The target is a putative pre-16S rRNA nuclease from Candidatus Uhrbacteria bacterium, possibly one domain of it: MTLLGLDYGTKKIGLALAEGKLAVPLRVVRYETRRELREIIRTACDEHDARTIVVGIPRPLRGGASAQTKAAEEFVAWLRREISLPVVTEDERLTTAFAKRLMRDWKGKADDDAVAAALILQTYIERHAGRESRG
The starting binder is a nanobody, numbered sequentially along its chain: QVQLVESGGGLVQAGGSLRLSCAASGYTSGILAVGWFRQAPGKEREGVAAMFLEVGFTLYADSVKGRFTISRDKGKNTVYLQMDSLKPEDTATYYCAAFVEVGDYEGEIHWGQGTQVTVSS

Backbone model:
Amino acid sequence: MTLLGLDYGTKKIGLALAEGKLAVPLRVVRYETRRELREIIRTACDEHDARTIVVGIPRPLRGGASAQTKAAEEFVAWLRREISLPVVTEDERLTTAFAKRLMRDWKGKADDDAVAAALILQTYIERHAGRESRG
Amino acid sequence: QVQLVESGGGLVQAGGSLRLSCAASGYTSGILAVGWFRQAPGKEREGVAAMFLEVGFTLYADSVKGRFTISRDKGKNTVYLQMDSLKPEDTATYYCAAFVEVGDYEGEIHWGQGTQVTVSS
Repeated sequence: MTLLGLDYGTKKIGLALAEGKLAVPLRVVRYETRRELREIIRTACDEHDARTIVVGIPRPLRGGASAQTKAAEEFVAWLRREISLPVVTEDERLTTAFAKRLMRDWKGKADDDAVAAALILQTYIERHAGRESRG
Repeated sequence: QVQLVESGGGLVQAGGSLRLSCAASGYTSGILAVGWFRQAPGKEREGVAAMFLEVGFTLYADSVKGRFTISRDKGKNTVYLQMDSLKPEDTATYYCAAFVEVGDYEGEIHWGQGTQVTVSS
């Protein structure tokens, strides 16, 4: 069963994949329109036979939702209308922010959003495996 | 407060190996991730390897993939960097860094003092 992880941004989206227990970064794709974004996600799902999409939601720990939270929630609502696959959410943790901070200091590629997507996806996998330790 | 102490650096010939240790003390339950960074003379500091402790996710710079391995000894609050097939280009001061949760939605990076690795040709 293949999962597709998404780190949503207004101009680019980070993609990651998991088949089994390990998430790996896939790529970052720039887009201009929601139509382009739908096609990027649909193509990735088709190419990799994804069965579920996991979207990270940046949330303040206490005291409501940020503008980034609301943008991500709107994206999820839109995606659920556009794609027939299950779309689930995973609250982003400080580790996603740390991953992006680390990637700014790496030599080489600008893959920070793909790494963030992989971390979102790995967190989802561990949270569901950890409850029952069955997998 | 978290405190980090690196050890294991030294002088080694090209092709050789070293193992760096980063021992954490103090408020270690708040550590979310540990990373190794390095800085060569005249260059900016760069990331080498990181481990996200809760989920076990690891990350490596392209220049060290397949040669370096980050690992953890959970019983000793210690993170290691095994460095194999060392090259002169790996010569740098290596720093351990911990990303620590300090409040609701807040985190700090805590740095060790660094350990020198010198790879001779």
Structures and outcomes alike are computed, not measured, so every binding effect described here is a prediction.

The first variant carried a single substitution in CDR2, F57L. In the starting design, F57 lay against A118 and L119, two small-to-medium hydrophobic residues on a helix of the target. Put simply, F57L was predicted to make this binder stick to the target less tightly, and the starting design remained the running best. The model no longer placed L57 with confidence, so its new contacts cannot be read. A likely reason is that leucine, though hydrophobic, lacks the broad aromatic face that phenylalanine offered this greasy surface.

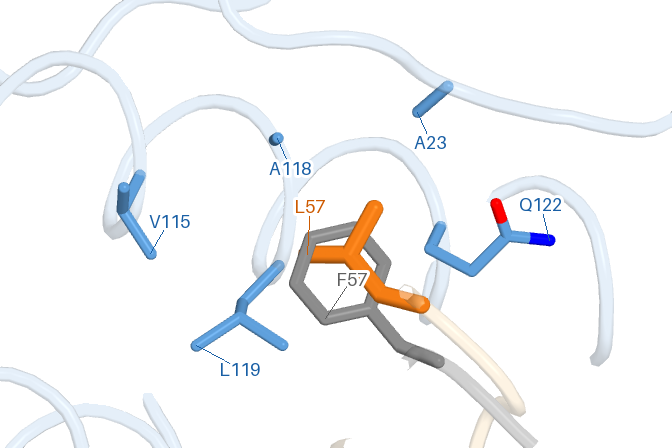
F57L in close-up, with the old side chain in gray, the new one in orange, and target residues A23, V115, A118, L119 and Q122 in blue. Only one of the repeated predictions is pictured each time, with dashes for its possible hydrogen bonds; the discussion ignores those that don't recur across predictions.

The next variant turned to CDR3 with Y105E. The binder's Y105 packed against R59, P60 and L61 in a target loop, and its side chain hydrogen-bonded to the backbone of R59. The modeled complex suggested that Y105E, versus the running best, did not change binding to the target, and the substitution was not carried forward. E105 kept only a glancing contact with L61. Since so much contact vanished at no predicted cost, the tyrosine was probably contributing little in this design.

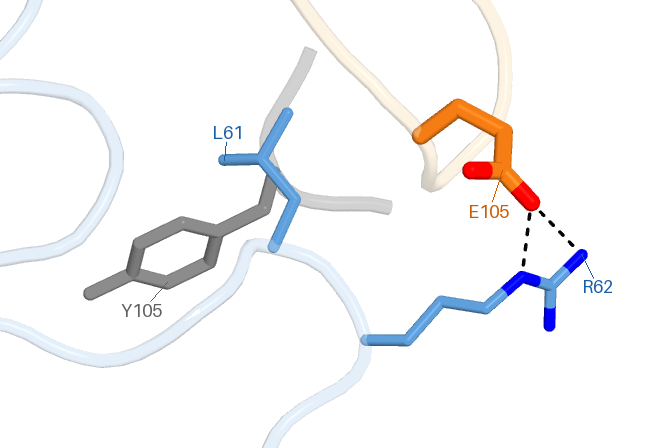
Y105E beside target residues L61 and R62, with the old binder laid onto the new pose.

Four substitutions then came together: V55Y and F57V in CDR2, and F99N and D104E in CDR3. V55 had packed on Q122 and E126 of the target, F57 on A118 and L119, and F99 on L94 and F98, while D104 made only slight contact with L61 and R62. The combination likely disfavored complex formation, according to the prediction, and the running best stood. None of the four new side chains was confidently placed against the target. Two of the changes removed aromatic rings from hydrophobic surroundings, which may have contributed, but this variant cannot divide the blame.

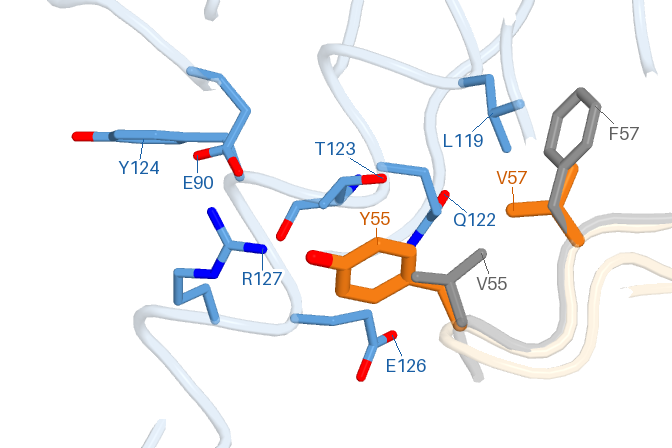
V55Y and F57V near target residues E90, L119, Q122, T123, Y124, E126 and R127, with the variant laid onto the earlier design's pose.

E101R reversed a charge in CDR3. The binder's E101 had rested against L94, a hydrophobic residue in a target loop. As for the outcome, the substitution was not predicted to change binding to the target, and E101 was retained. R101 still packed on L94. One charged side chain had replaced another beside a hydrophobic neighbor, which may be why neither was favored.

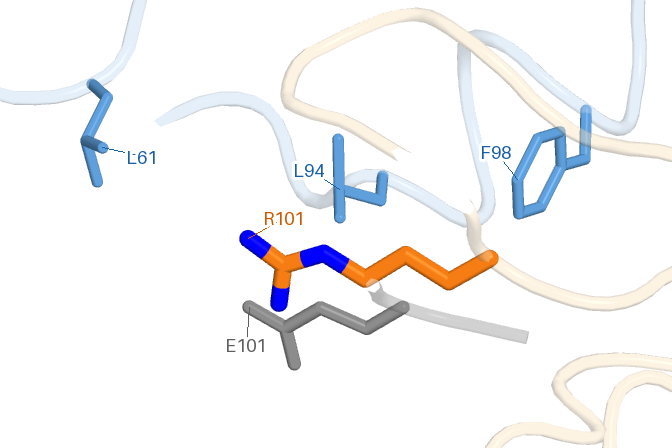
E101R in close-up, with target residues L61, L94 and F98.

In CDR1, L32Y replaced a leucine that packed on L94 and T95 of the target. Carrying L32Y, the binder was, in relation to the running best, improved in predicted binding, and it became the new running best. Y32 now packed on F98, a helical residue of the target, and E101 shifted from L94 to F98. Not every contact was a gain: F37 lost its packing on L102, and F99 lost F98. The likely benefit is an aromatic side chain set against the aromatic ring of F98.

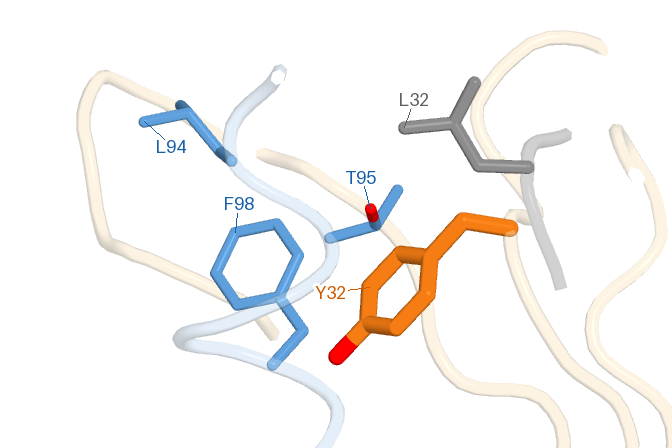
L32Y in close-up, with target residues L94, T95 and F98.

With Y32 in place, position 57 was changed again, this time by F57V. In this running best, F57 packed on A118, L119 and Q122. Under F57V, predicted affinity for the target went down, and the substitution was dropped. V57 kept its contacts with L119 and Q122 but lost A118, while I109 of the binder gained packing on D105. Valine is smaller than phenylalanine and has no ring, so it probably covered less of this hydrophobic patch.

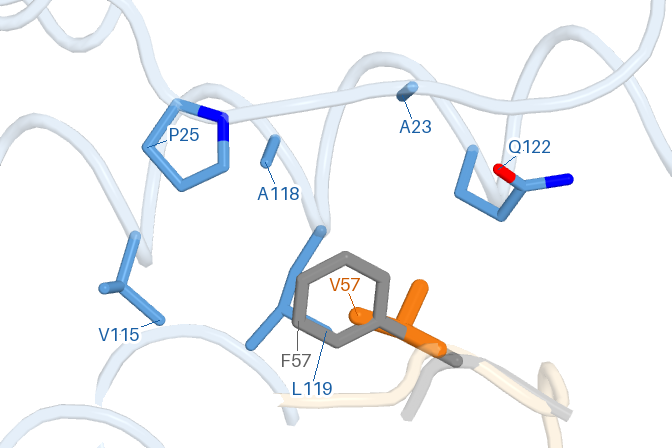
F57V in close-up, with target residues A23, P25, V115, A118, L119 and Q122.

Another variant combined Y32L in CDR1 with F99L, E101A and E108Y in CDR3. Beforehand, Y32 and E101 both packed on the target's F98, F99 packed on L102, and E108 had no steady contact. Put simply, the set was predicted to make this binder stick to the target less tightly, and none of it was kept. L32 and L99 both packed on F98, A101 only brushed it, and Y108 grazed R101. F37 and I109 gained L102, though A50 lost it. The contacts alone do not explain the result; the loss of two aromatic rings, at 32 and 99, is one plausible cause among four changes.

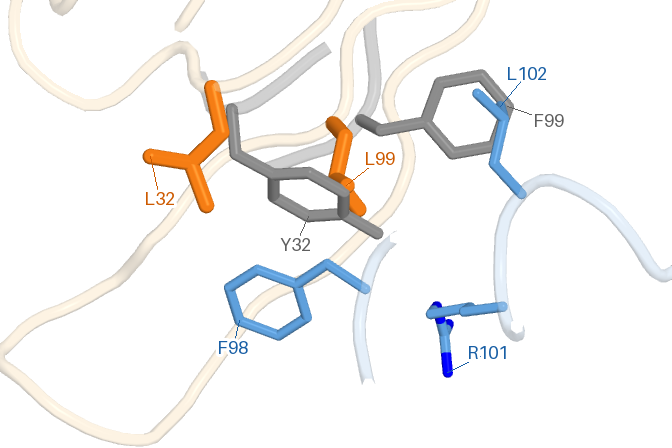
Y32L and F99L in close-up, with target residues F98, R101 and L102.

F57I brought a third aliphatic residue to position 57, where phenylalanine still packed on A118, L119 and Q122. The modeled complex suggested that F57I, versus the running best, greatly loosened binding to the target, and F57 stayed. I57 had no confidently modeled placement. The outcome fits the same inference as for leucine and valine: hydrophobic character alone seems not to replace an aromatic ring here. Why isoleucine fared so poorly is not clear from the contacts.

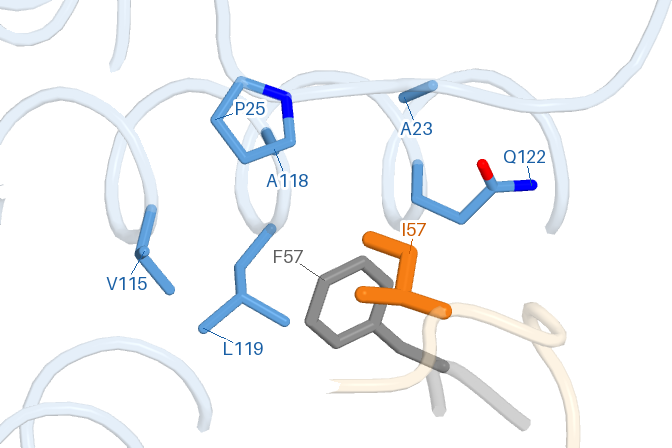
F57I in close-up, with target residues A23, P25, V115, A118, L119 and Q122.

E101A was then made by itself in CDR3, where E101 packed on F98 of the target. The substitution likely favored complex formation, in the model's estimate, and was carried forward into a new running best. A101 still packed on F98, and the neighboring E106 gained packing on R101. Removing a charge from beside a hydrophobic ring is the probable advantage. That would also fit the earlier arginine, which kept a charge at this position and brought no predicted change.

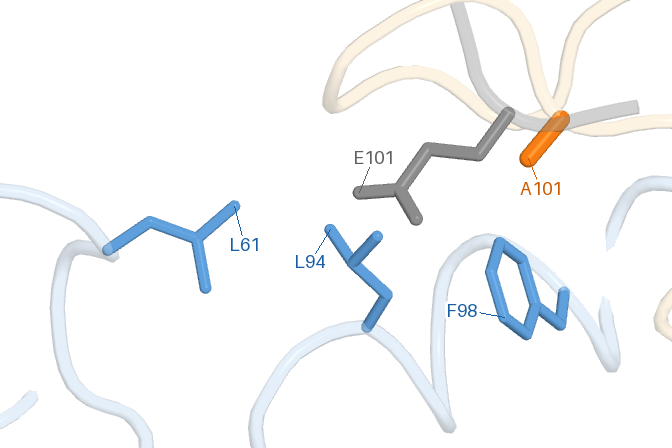
E101A in close-up, with target residues L61, L94 and F98.

Y32L was next tried alone against this updated design, in which Y32 packed on F98. As for its effect, it was predicted to hurt binding to the target, so the tyrosine stayed. L32 moved to L94, and although F99 gained packing on F98, A50 lost L102 and E106 lost R101. Leucine can make hydrophobic contact, but it cannot offer F98 an aromatic partner, which likely explains the preference for tyrosine.

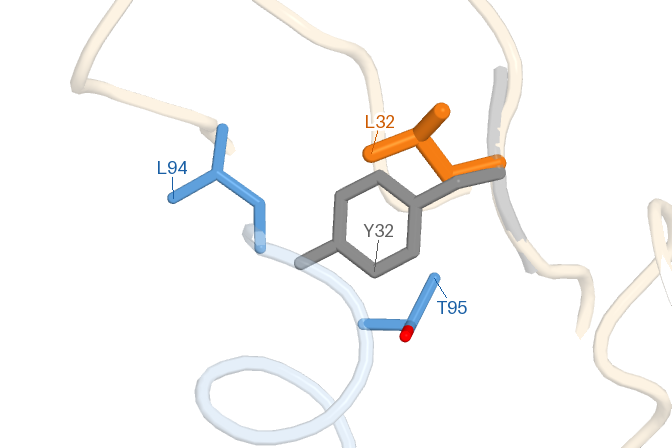
Y32L beside target residues L94 and T95, with the old binder laid onto the new pose.

A broader variant joined F52W and F57W in CDR2 with F99V and G107V in CDR3. F52 had packed on F98, A99, L102 and L119; F57 on P25, A118, L119 and Q122; and F99 on R101 and L102, while G107 hardly met R101. Carrying all four, the binder was, in relation to the running best, improved in predicted binding, and the whole set was kept. W57 retained its earlier contacts, added V115, and used its side chain to hydrogen-bond to the backbone of A23. W52 gave up F98 but gained V115. V99 added F98, and V107 packed on A97, F98 and R101. Larger aromatic surfaces in CDR2 and a new hydrophobic side chain at 107 plausibly helped, though their shares cannot be separated.

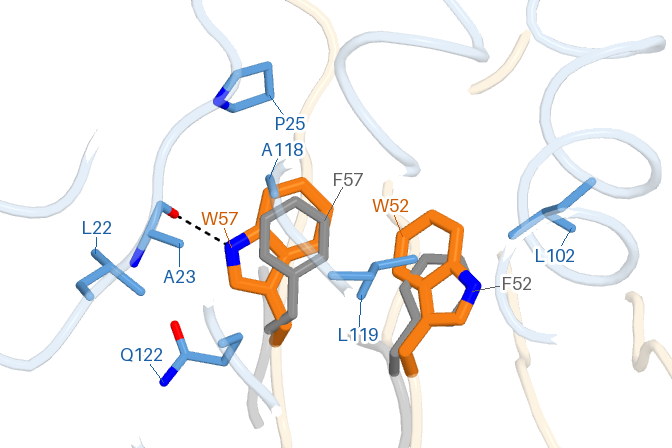
F52W and F57W in close-up, with target residues L22, A23, P25, L102, A118, L119 and Q122.

V55Y then tested a bulkier residue in CDR2, where V55 packed on Q122, T123 and E126. Under V55Y, predicted affinity for the target went down, and valine was retained. Y55 kept T123 and E126 but lost Q122. Elsewhere, D104 gained packing on L61, while a backbone hydrogen bond between G47 and the target's W106 disappeared. The larger tyrosine was probably harder to accommodate than compact valine.

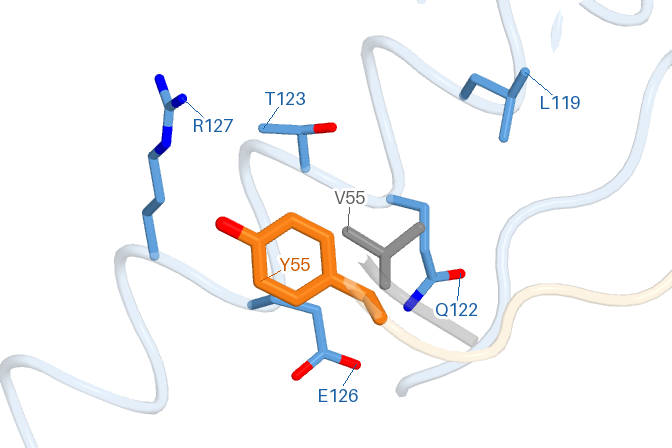
V55Y in close-up, with target residues L119, Q122, T123, E126 and R127.

Four more substitutions were combined: A50W, W52Y and L59W in CDR2, and D104Y in CDR3. A50 packed on W106; W52 on A99, L102, V115 and L119; and L59 on M103, W106 and A110. D104 packed on R62 and formed a salt bridge with it, while its backbone hydrogen-bonded to the backbone of L61. Put simply, the combination was predicted to make this binder stick to the target far less tightly, and the running best was unchanged. No replaced residue had a confident placement. D104Y removed the negative charge facing R62, a plausible liability, but the other three changes may matter as much.

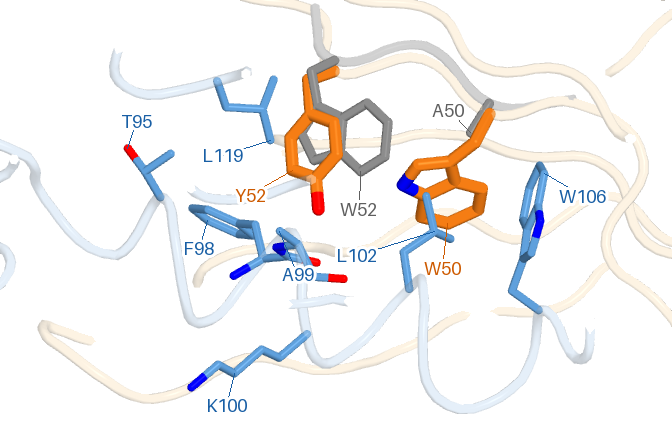
A50W and W52Y near target residues T95, F98, A99, K100, L102, W106 and L119, with the variant laid onto the earlier design's pose.

A33R in CDR1, V55I and L59I in CDR2, and E106R in CDR3 formed another set. A33 had no steady contact and E106 only touched L94 lightly, whereas V55 packed on Q122, T123 and E126, and L59 on M103, W106 and A110. The modeled complex suggested that this set, versus the running best, strongly loosened binding to the target, and it was discarded. Again the new residues could not be placed with confidence. Two added positive charges may have suited this partly hydrophobic, partly basic surface poorly, but no single substitution can be held responsible.

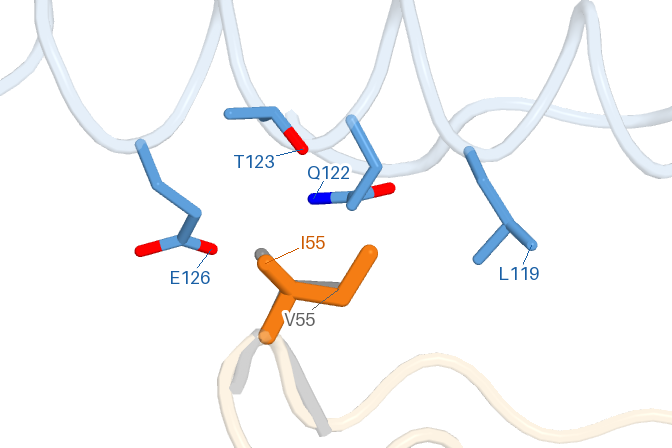
V55I near target residues L119, Q122, T123 and E126, with the variant laid onto the earlier design's pose.

The variant that followed combined L59Y in CDR2 with V99Q, D104E and I109E in CDR3. L59 packed on M103, W106 and A110; V99 on F98, R101 and L102; and I109 on R101. D104 held its salt bridge with R62 and its backbone hydrogen bond with L61. Together the changes likely disfavored complex formation, by a wide predicted margin, and were not adopted. None of the new side chains was confidently placed. Three hydrophobic residues had given way to more polar ones, a probable burden at this interface, although their effects remain entangled with that of D104E.

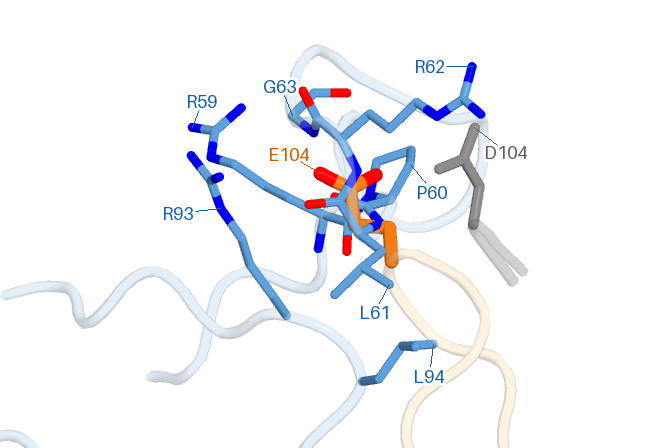
D104E near target residues R59, P60, L61, R62, G63, R93 and L94, with the variant laid onto the earlier design's pose.

The overall best was therefore the design carrying L32Y, F52W, F57W, F99V, E101A and G107V, predicted to bind far better than the starting nanobody, through an interface modeled with moderate confidence: QVQLVESGGGLVQAGGSLRLSCAASGYTSGIYAVGWFRQAPGKEREGVAAMWLEVGWTLYADSVKGRFTISRDKGKNTVYLQMDSLKPEDTATYYCAAVVAVGDYEVEIHWGQGTQVTVSS

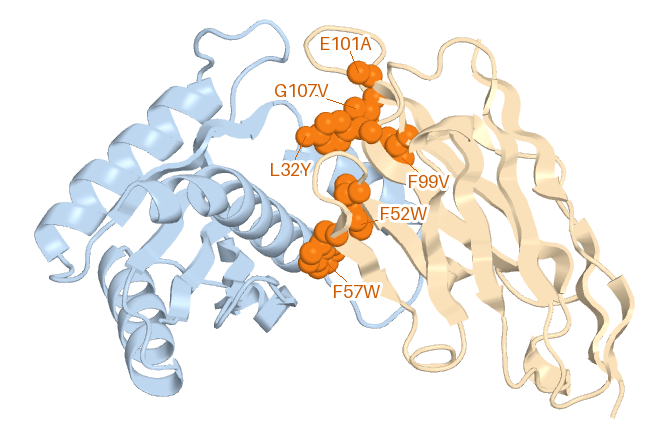
The whole final complex, with the target in pale blue, the binder in pale orange, and the side chains that differ from the start shown as orange spheres.

What this target wants, as far as the predictions show, is a largely hydrophobic binding face with aromatic side chains at key points. Position 57 gives the clearest lesson: it meets P25, V115, A118 and L119, and leucine, valine and isoleucine each fared worse alone than phenylalanine. Tryptophan appeared there only within a favorable set, as it did at 52, so its own benefit is likely but unproven. Position 32 favors tyrosine over leucine beside F98, and 101 favors small, uncharged alanine over glutamate.

At 55, compact valine is preferred to tyrosine beside Q122, T123 and E126. L59, against M103 and W106, and I109, against R101, are sensibly left hydrophobic, and D104 is best kept acidic opposite R62, but changes at these three were tested only in combinations. Valine at 99 and 107 also rests on a combined result. Position 105 looked tolerant in the starting design. The predictions favor avoiding aliphatic replacements at 57, bulk at 55 and charge at 101, and they advise caution in adding polar or charged groups elsewhere on the hydrophobic face.